Scientist: What surface does this antibody Fv cover on its target, a bacterial DUF2249 domain-containing protein?

Colleague: A mostly helical patch, mixing aromatic and polar side chains, and an adjoining loop.

Scientist: Here is the target: MNQQTFRANIDVRSIRPQERHPLIFRTFYELEPGEALLLTNDHDPKPLYYQFQQEQGENFNWQYLEEGPEIWQVQISKLG

And the starting Fv: VH: QVQLVQSGGGVVQPGRSLKLSCLASGYPFAYYAMNWVKQRPGRGLEWIGRIIVGGGSTHYNQDFKDRFTISRDKSKNTLYLQMNSLRPEDTAVYYCARIYLLGLADWGQGTLVTVSS VL: DIQMTQSPSTLSASVGDRVTITCKASENILFLLSWYQQKPGKAPKLLIYGASNLQTGVPSRFSGSGSGTDFTLTISSLQPDDFATYYCGQLRELPYTFGQGTKVEVK

Structure prediction before any mutation:
Amino acid sequence: MNQQTFRANIDVRSIRPQERHPLIFRTFYELEPGEALLLTNDHDPKPLYYQFQQEQGENFNWQYLEEGPEIWQVQISKLG
Amino acid sequence: QVQLVQSGGGVVQPGRSLKLSCLASGYPFAYYAMNWVKQRPGRGLEWIGRIIVGGGSTHYNQDFKDRFTISRDKSKNTLYLQMNSLRPEDTAVYYCARIYLLGLADWGQGTLVTVSS
Amino acid sequence: DIQMTQSPSTLSASVGDRVTITCKASENILFLLSWYQQKPGKAPKLLIYGASNLQTGVPSRFSGSGSGTDFTLTISSLQPDDFATYYCGQLRELPYTFGQGTKVEVK
Repeated sequence: MNQQTFRANIDVRSIRPQERHPLIFRTFYELEPGEALLLTNDHDPKPLYYQFQQEQGENFNWQYLEEGPEIWQVQISKLG
Repeated sequence: QVQLVQSGGGVVQPGRSLKLSCLASGYPFAYYAMNWVKQRPGRGLEWIGRIIVGGGSTHYNQDFKDRFTISRDKSKNTLYLQMNSLRPEDTAVYYCARIYLLGLADWGQGTLVTVSS
Repeated sequence: DIQMTQSPSTLSASVGDRVTITCKASENILFLLSWYQQKPGKAPKLLIYGASNLQTGVPSRFSGSGSGTDFTLTISSLQPDDFATYYCGQLRELPYTFGQGTKVEVK
């Protein structure tokens, strides 16, 4: 892994469900190409992966950094 | 409160063109992909295509790819559907729509296009 | 393309009835199935997303179930406002596709 720090770190466990999607997608919108956010959750955030596909098409990269069972972490990178 | 307000429809002869508009408000338009959906009278729903956030890339149902073009103007919060070489089977109501939380949650009121010889 | 097939195409029912509509996908779409209600002259309205999640403002008599290829929309006690056409739609892969619709009409 490259040693770059994440532009943003979002722990959805501490965020009300109705605020999660707007915060995540606003944060992603504000990234520059080549930047990434770190998402932390207590379960596999696979539904969010499909939301990114529906919103961003191929313009993002999704990389699991931690795959549970208690802590899940995903690097979500902006490509274009 | 999300609103999608559509305009640009009408009655046209075969072979002509129309450009439909969809004005968005109540959400950050630039953050979300937008979709167009067709519904012929008394028939089901048919996805036309979408425009995604980055780079303005578009994806189309192959049935529409050659004649229809999706675009948007982020400064006007407006989505467009350019329809060329219109045919009688293009007679339909056209909806703009936004996916939110894994469903097409926000829909415009629909724009009727009638292609009559 | 993923074909979505609804059953039945038309359903006659009375107020108070339990109504069940099924939707079958030609390929595995996981949980990426949504249900819509449409009344004449109106845009579709999202009822259920992600197979089983009730959209905000939708009455609790509506529920969705299933995964993979077989999905069900249930109205536990039909109300006068529920006479409409219902569509399922898949959002797993492009092109997004919809079932042909199920018209729920007064018996």

H: and L: mark its heavy and light chains, numbered sequentially; unprefixed residues are the target's.

Colleague: All structures and outcomes here come from computer prediction, with nothing measured.

Scientist: Which direction does affinity move with L:p.Leu91Gly, in CDR-L3?

Colleague: Upward, by prediction. The hydrogen bond to Gln54 uses the backbone, so it survives. Removing the side chain may let the loops resettle: H:Tyr31 gains a backbone bond to Gln56, and H:Leu101 replaces H:Ala33 in bonding to Glu55. This becomes the working design.

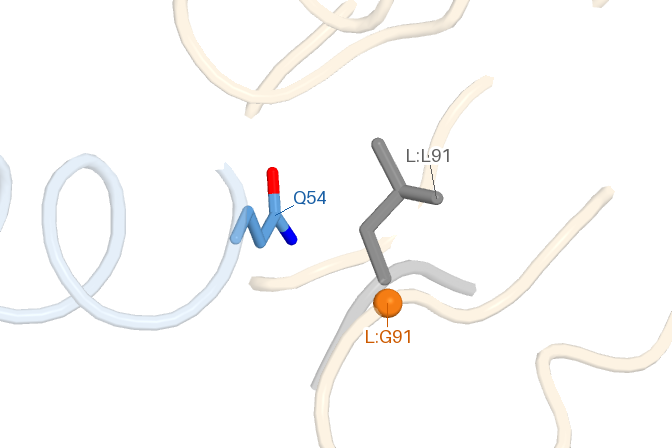
L:p.Leu91Gly beside Gln54, with the old side chain gray, the new orange and target residues blue. Dashes in these pictures mark polar contacts in a single prediction; some don't hold up in repeat predictions, and the text doesn't count them.

Scientist: If we make H:p.Leu102Tyr, in CDR-H3, do we lose affinity?

Colleague: Yes, predicted affinity falls sharply. Leucine nestles against Tyr50 and Gln51, while the variant has no reliable placement. A bulky ring may not fit there.

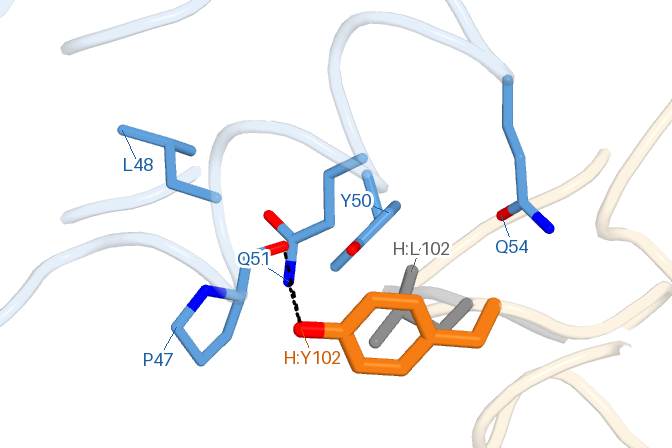
H:p.Leu102Tyr with Pro47, Tyr50, Gln51 and Gln54.

Scientist: Is binding preserved, improved or reduced following H:p.Val53Thr, in CDR-H2?

Colleague: Predicted to be preserved. Neither of these similarly shaped residues touches the target consistently. The working design keeps valine.

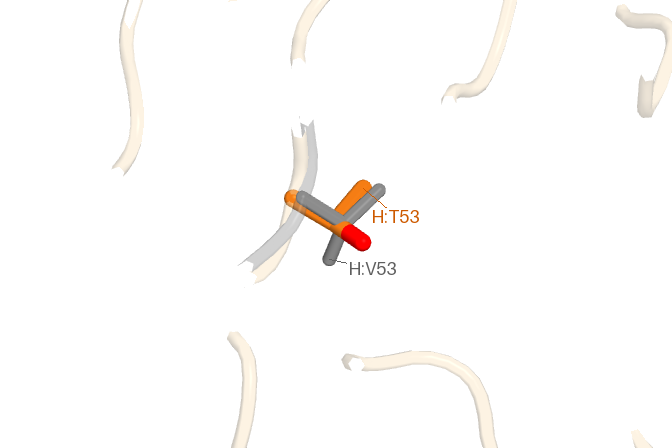
H:p.Val53Thr, with no target residue near enough to draw.

Scientist: Would H:p.Ile99Leu, H:p.Leu102Phe and L:p.Leu32Ile make a stronger or weaker binder?

Colleague: Much weaker, as modelled. The original residues rest against Gln54, Tyr50 and Gln51; the variant cannot be docked with confidence. A ring at H:102 is again suspect, though any of the three mutations could contribute.

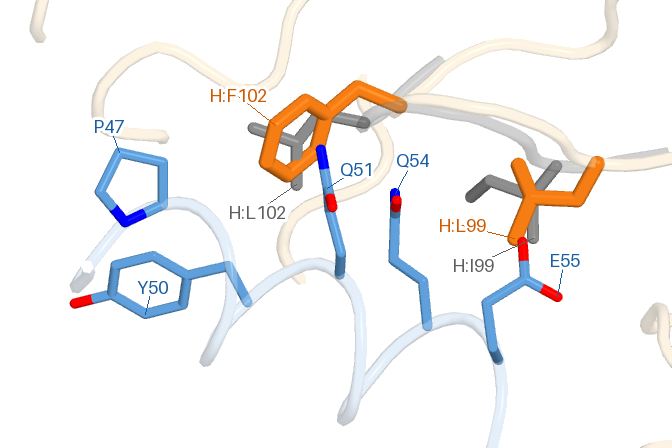
H:p.Leu102Phe and H:p.Ile99Leu near Tyr50, Gln51 and Gln54.

Scientist: Would H:p.Tyr31Arg, H:p.Tyr100Glu, H:p.Leu101Trp and L:p.Arg92Asn help or hurt?

Colleague: They are expected to hurt badly. H:Tyr31 lies against Arg26 and Tyr29, H:Tyr100 and H:Leu101 meet His21, and L:Arg92 grazes Tyr50. No dependable arrangement emerges afterward. Arginine facing Arg26 could repel, and tryptophan could crowd, but neither is isolated.

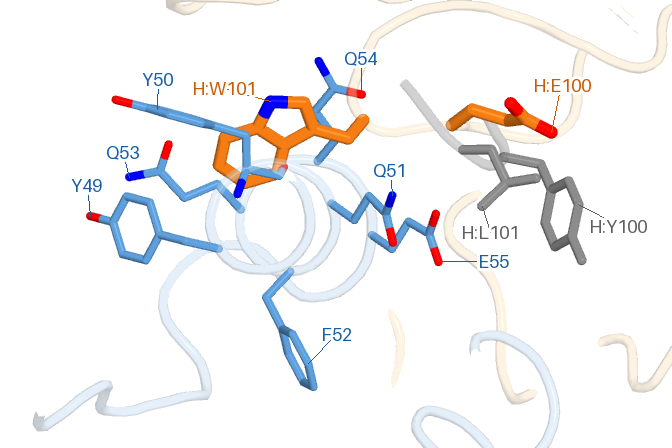
H:p.Leu101Trp and H:p.Tyr100Glu laid onto the earlier pose, near Gln51, Gln54 and Glu55.

Scientist: Do H:p.Tyr31Glu, H:p.Tyr32Val and L:p.Phe31Ile, in the CDR1 loops, leave binding intact?

Colleague: Yes, and predicted binding improves. H:Glu31 keeps tyrosine's contacts and adds a salt bridge to Arg26. H:Val32 gives up close packing on His21 and Glu55, and L:Ile31 loses Pro47 and Tyr50. The charge pair may outweigh those losses. All three enter the working design.

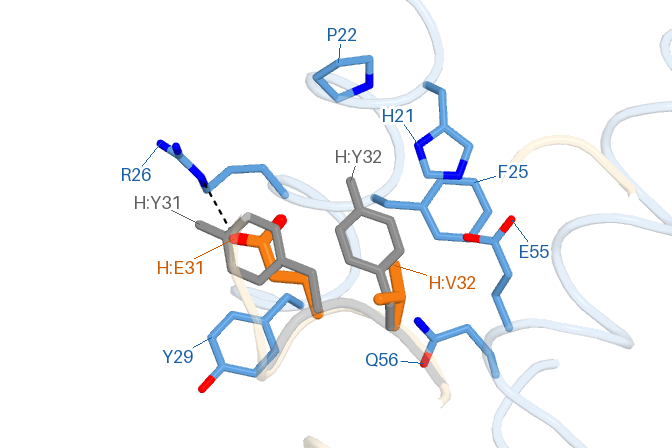
H:p.Tyr31Glu and H:p.Tyr32Val near His21, Arg26, Tyr29 and Glu55.

Scientist: Where does affinity go with H:p.Glu31Tyr, H:p.Val32Phe, H:p.Val53Leu and H:p.Ile99Thr?

Colleague: Steeply downward in the prediction, which finds no convincing pose. Tyrosine cannot supply the charge for Arg26, and threonine offers Gln54 less hydrophobic surface. The two valines had little or no contact. Blame cannot be apportioned.

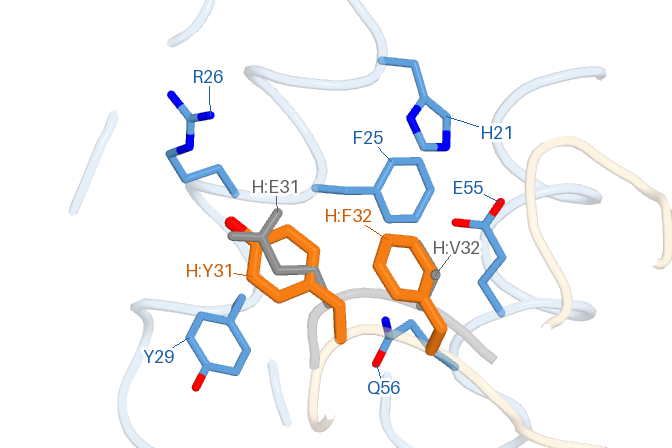
H:p.Glu31Tyr and H:p.Val32Phe near His21, Phe25, Arg26 and Tyr29.

Scientist: Do we lose affinity with L:p.Ile31Phe?

Colleague: No, we are predicted to gain it. Isoleucine makes no lasting contact, whereas phenylalanine again reaches Pro47 and Tyr50, whose rings suit an aromatic partner. The earlier improvement apparently came despite the isoleucine. L:Phe31 rejoins the working design.

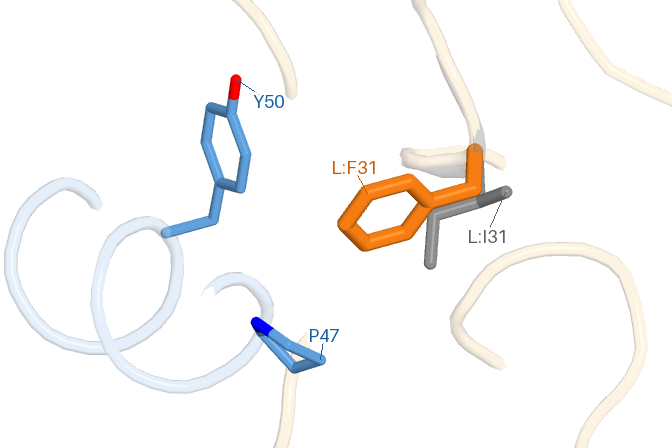
L:p.Ile31Phe beside Pro47 and Tyr50.

Scientist: Is binding preserved, improved or reduced by H:p.Glu31Tyr, H:p.Val32Tyr and L:p.Arg92Lys?

Colleague: Greatly reduced, as computed. H:Tyr32 packs against His21, Phe25 and Glu55, more than valine manages, but the Arg26 salt bridge disappears. Neither residue at L:92 holds a contact. Extra packing does not ensure a better design.

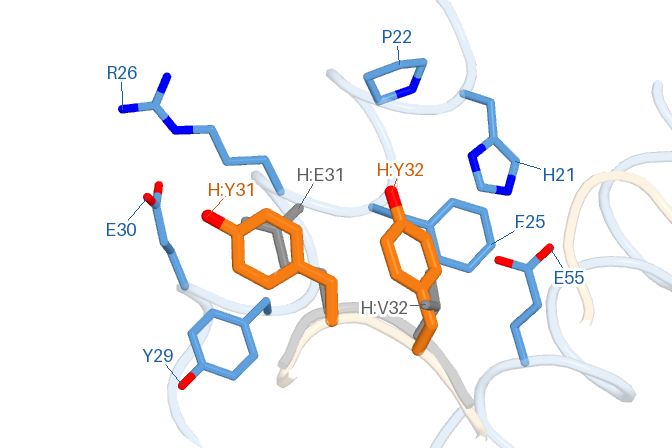
H:p.Glu31Tyr and H:p.Val32Tyr near His21, Phe25, Arg26 and Glu55.

Scientist: Stronger or weaker with H:p.Glu31Tyr alone?

Colleague: Far weaker, by prediction. Tyrosine retains the packing on Arg26 and Tyr29 and the backbone bond to Gln56, but loses the salt bridge; H:His59 also leaves Glu58. This isolates the value of glutamate, probably its charge, so it stays.

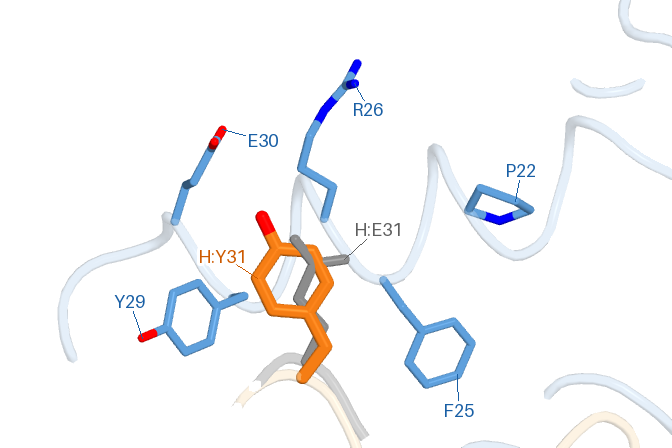
H:p.Glu31Tyr beside Arg26 and Tyr29.

Scientist: Would H:p.Gly54His, H:p.Tyr100Arg and L:p.Leu32Val help or hurt?

Colleague: Hurt considerably, the model suggests. H:Arg100 still lies against His21, adding a hydrogen bond to it and a salt bridge to Glu55. L:Val32 keeps Tyr50, and H:54 shifts from brushing Tyr29 to brushing Asn59 and Gly80. H:Glu31 loses its packing on Arg26, but other contacts form, so they hardly explain the drop.

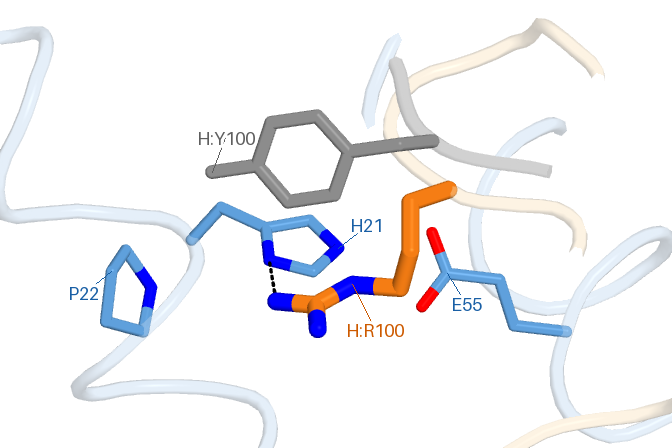
H:p.Tyr100Arg near His21, Pro22 and Glu55.

Scientist: Does H:p.Val32Tyr by itself leave binding intact?

Colleague: No, it severely impairs predicted binding. Tyrosine settles against His21, which valine only skims, and H:Val53 reaches Tyr29. However, H:Glu31 loses its backbone bond to Gln56, and H:His59 lets go of Glu58. In this setting, the ring may displace its neighbours.

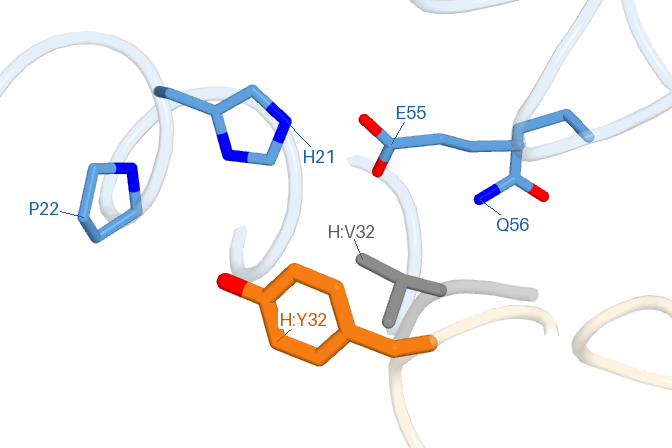
H:p.Val32Tyr near His21, Glu55 and Gln56.

Scientist: Which way does affinity move with H:p.Ile99Val, H:p.Leu102Ser and L:p.Gly91Asn?

Colleague: Far downward, as predicted, with no trustworthy pose. The heavy-chain mutations shrink side chains covering Gln54, Tyr50 and Gln51, while asparagine adds bulk where glycine bonds to Gln54. Any of these could disturb the fit.

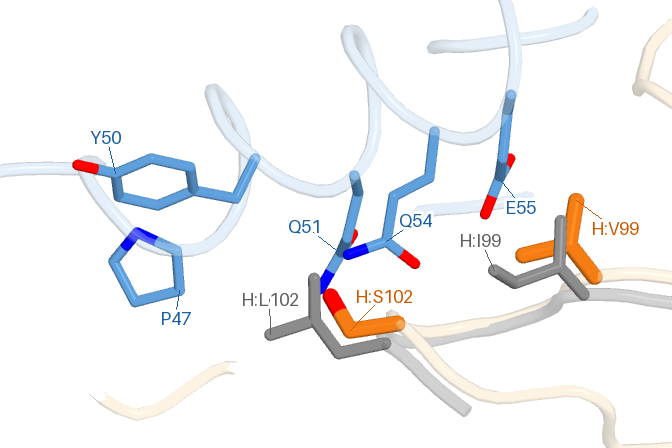
H:p.Leu102Ser and H:p.Ile99Val near Tyr50, Gln51 and Gln54.

Scientist: If we combine H:p.Val32Tyr, H:p.Gly55Ile, H:p.Leu101Ser and L:p.Arg92Lys, do we lose affinity?

Colleague: No, computed affinity rises. H:Ser101 trades leucine's packing on His21 for a hydrogen bond to Gln51 and a backbone bond to Glu55. H:Tyr32 covers His21, and H:Ile55 reaches Asn59, which glycine did not. L:Lys92 stays clear of the target, and H:Arg50 loses its bond to the Gln53 backbone. Perhaps the smaller serine makes room for tyrosine, but no mutation can take sole credit. All four join the working design.

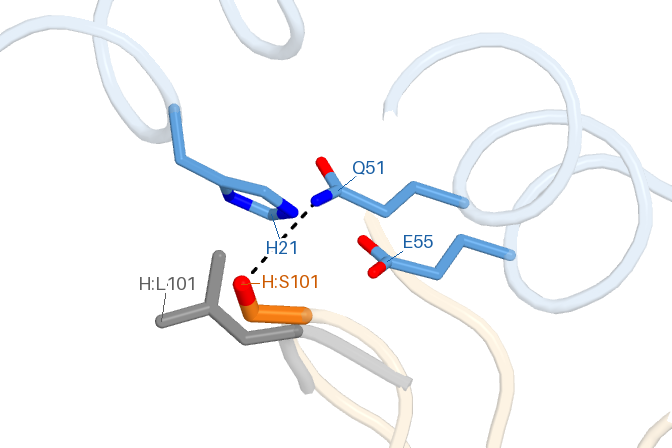
H:p.Leu101Ser near His21, Gln51 and Glu55.

Scientist: Is binding preserved, improved or reduced following H:p.Tyr32Leu?

Colleague: Reduced, in the prediction. Leucine leans on Phe25 and Glu55 instead of His21. With H:Ser101 no longer covering that histidine, the ring may matter more. Tyrosine stays.

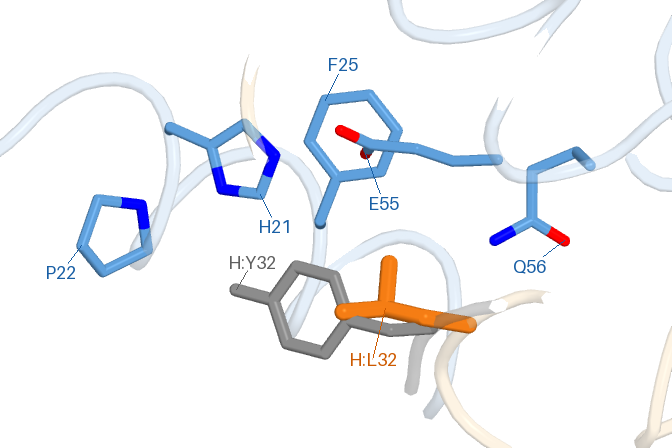
H:p.Tyr32Leu near His21, Phe25 and Glu55.

Scientist: Which design comes out best overall?

Colleague: The one carrying H:p.Tyr31Glu, H:p.Gly55Ile, H:p.Leu101Ser, L:p.Leu91Gly and L:p.Arg92Lys. It has a confidently modelled interface and is predicted to bind far better than the start.

Its sequence is: VH: QVQLVQSGGGVVQPGRSLKLSCLASGYPFAEYAMNWVKQRPGRGLEWIGRIIVGIGSTHYNQDFKDRFTISRDKSKNTLYLQMNSLRPEDTAVYYCARIYSLGLADWGQGTLVTVSS VL: DIQMTQSPSTLSASVGDRVTITCKASENILFLLSWYQQKPGKAPKLLIYGASNLQTGVPSRFSGSGSGTDFTLTISSLQPDDFATYYCGQGKELPYTFGQGTKVEVK

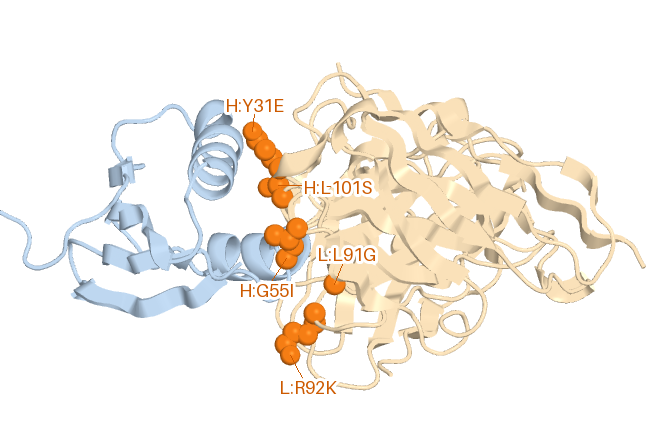
The final complex, with the target pale blue, the binder pale orange and side chains differing from the start as orange spheres.

Scientist: So what does this target want from a binder?

Colleague: The predictions favor glutamate at H:31 facing Arg26, although the final model shows packing there without the salt bridge. They favor phenylalanine at L:31 against Pro47 and Tyr50, and glycine at L:91, bonding to Gln54 through its backbone. The best design also retains aliphatic H:Ile99, H:Leu102 and L:Leu32 around Tyr50, Gln51 and Gln54, and aromatic H:Tyr100 on His21. Tyrosine at H:32 depends on context, succeeding in the set that brings small, polar H:Ser101 and hydrophobic H:Ile55. The predictions argue against tyrosine at H:31 or H:102, and against judging a mutation only by the contacts it adds.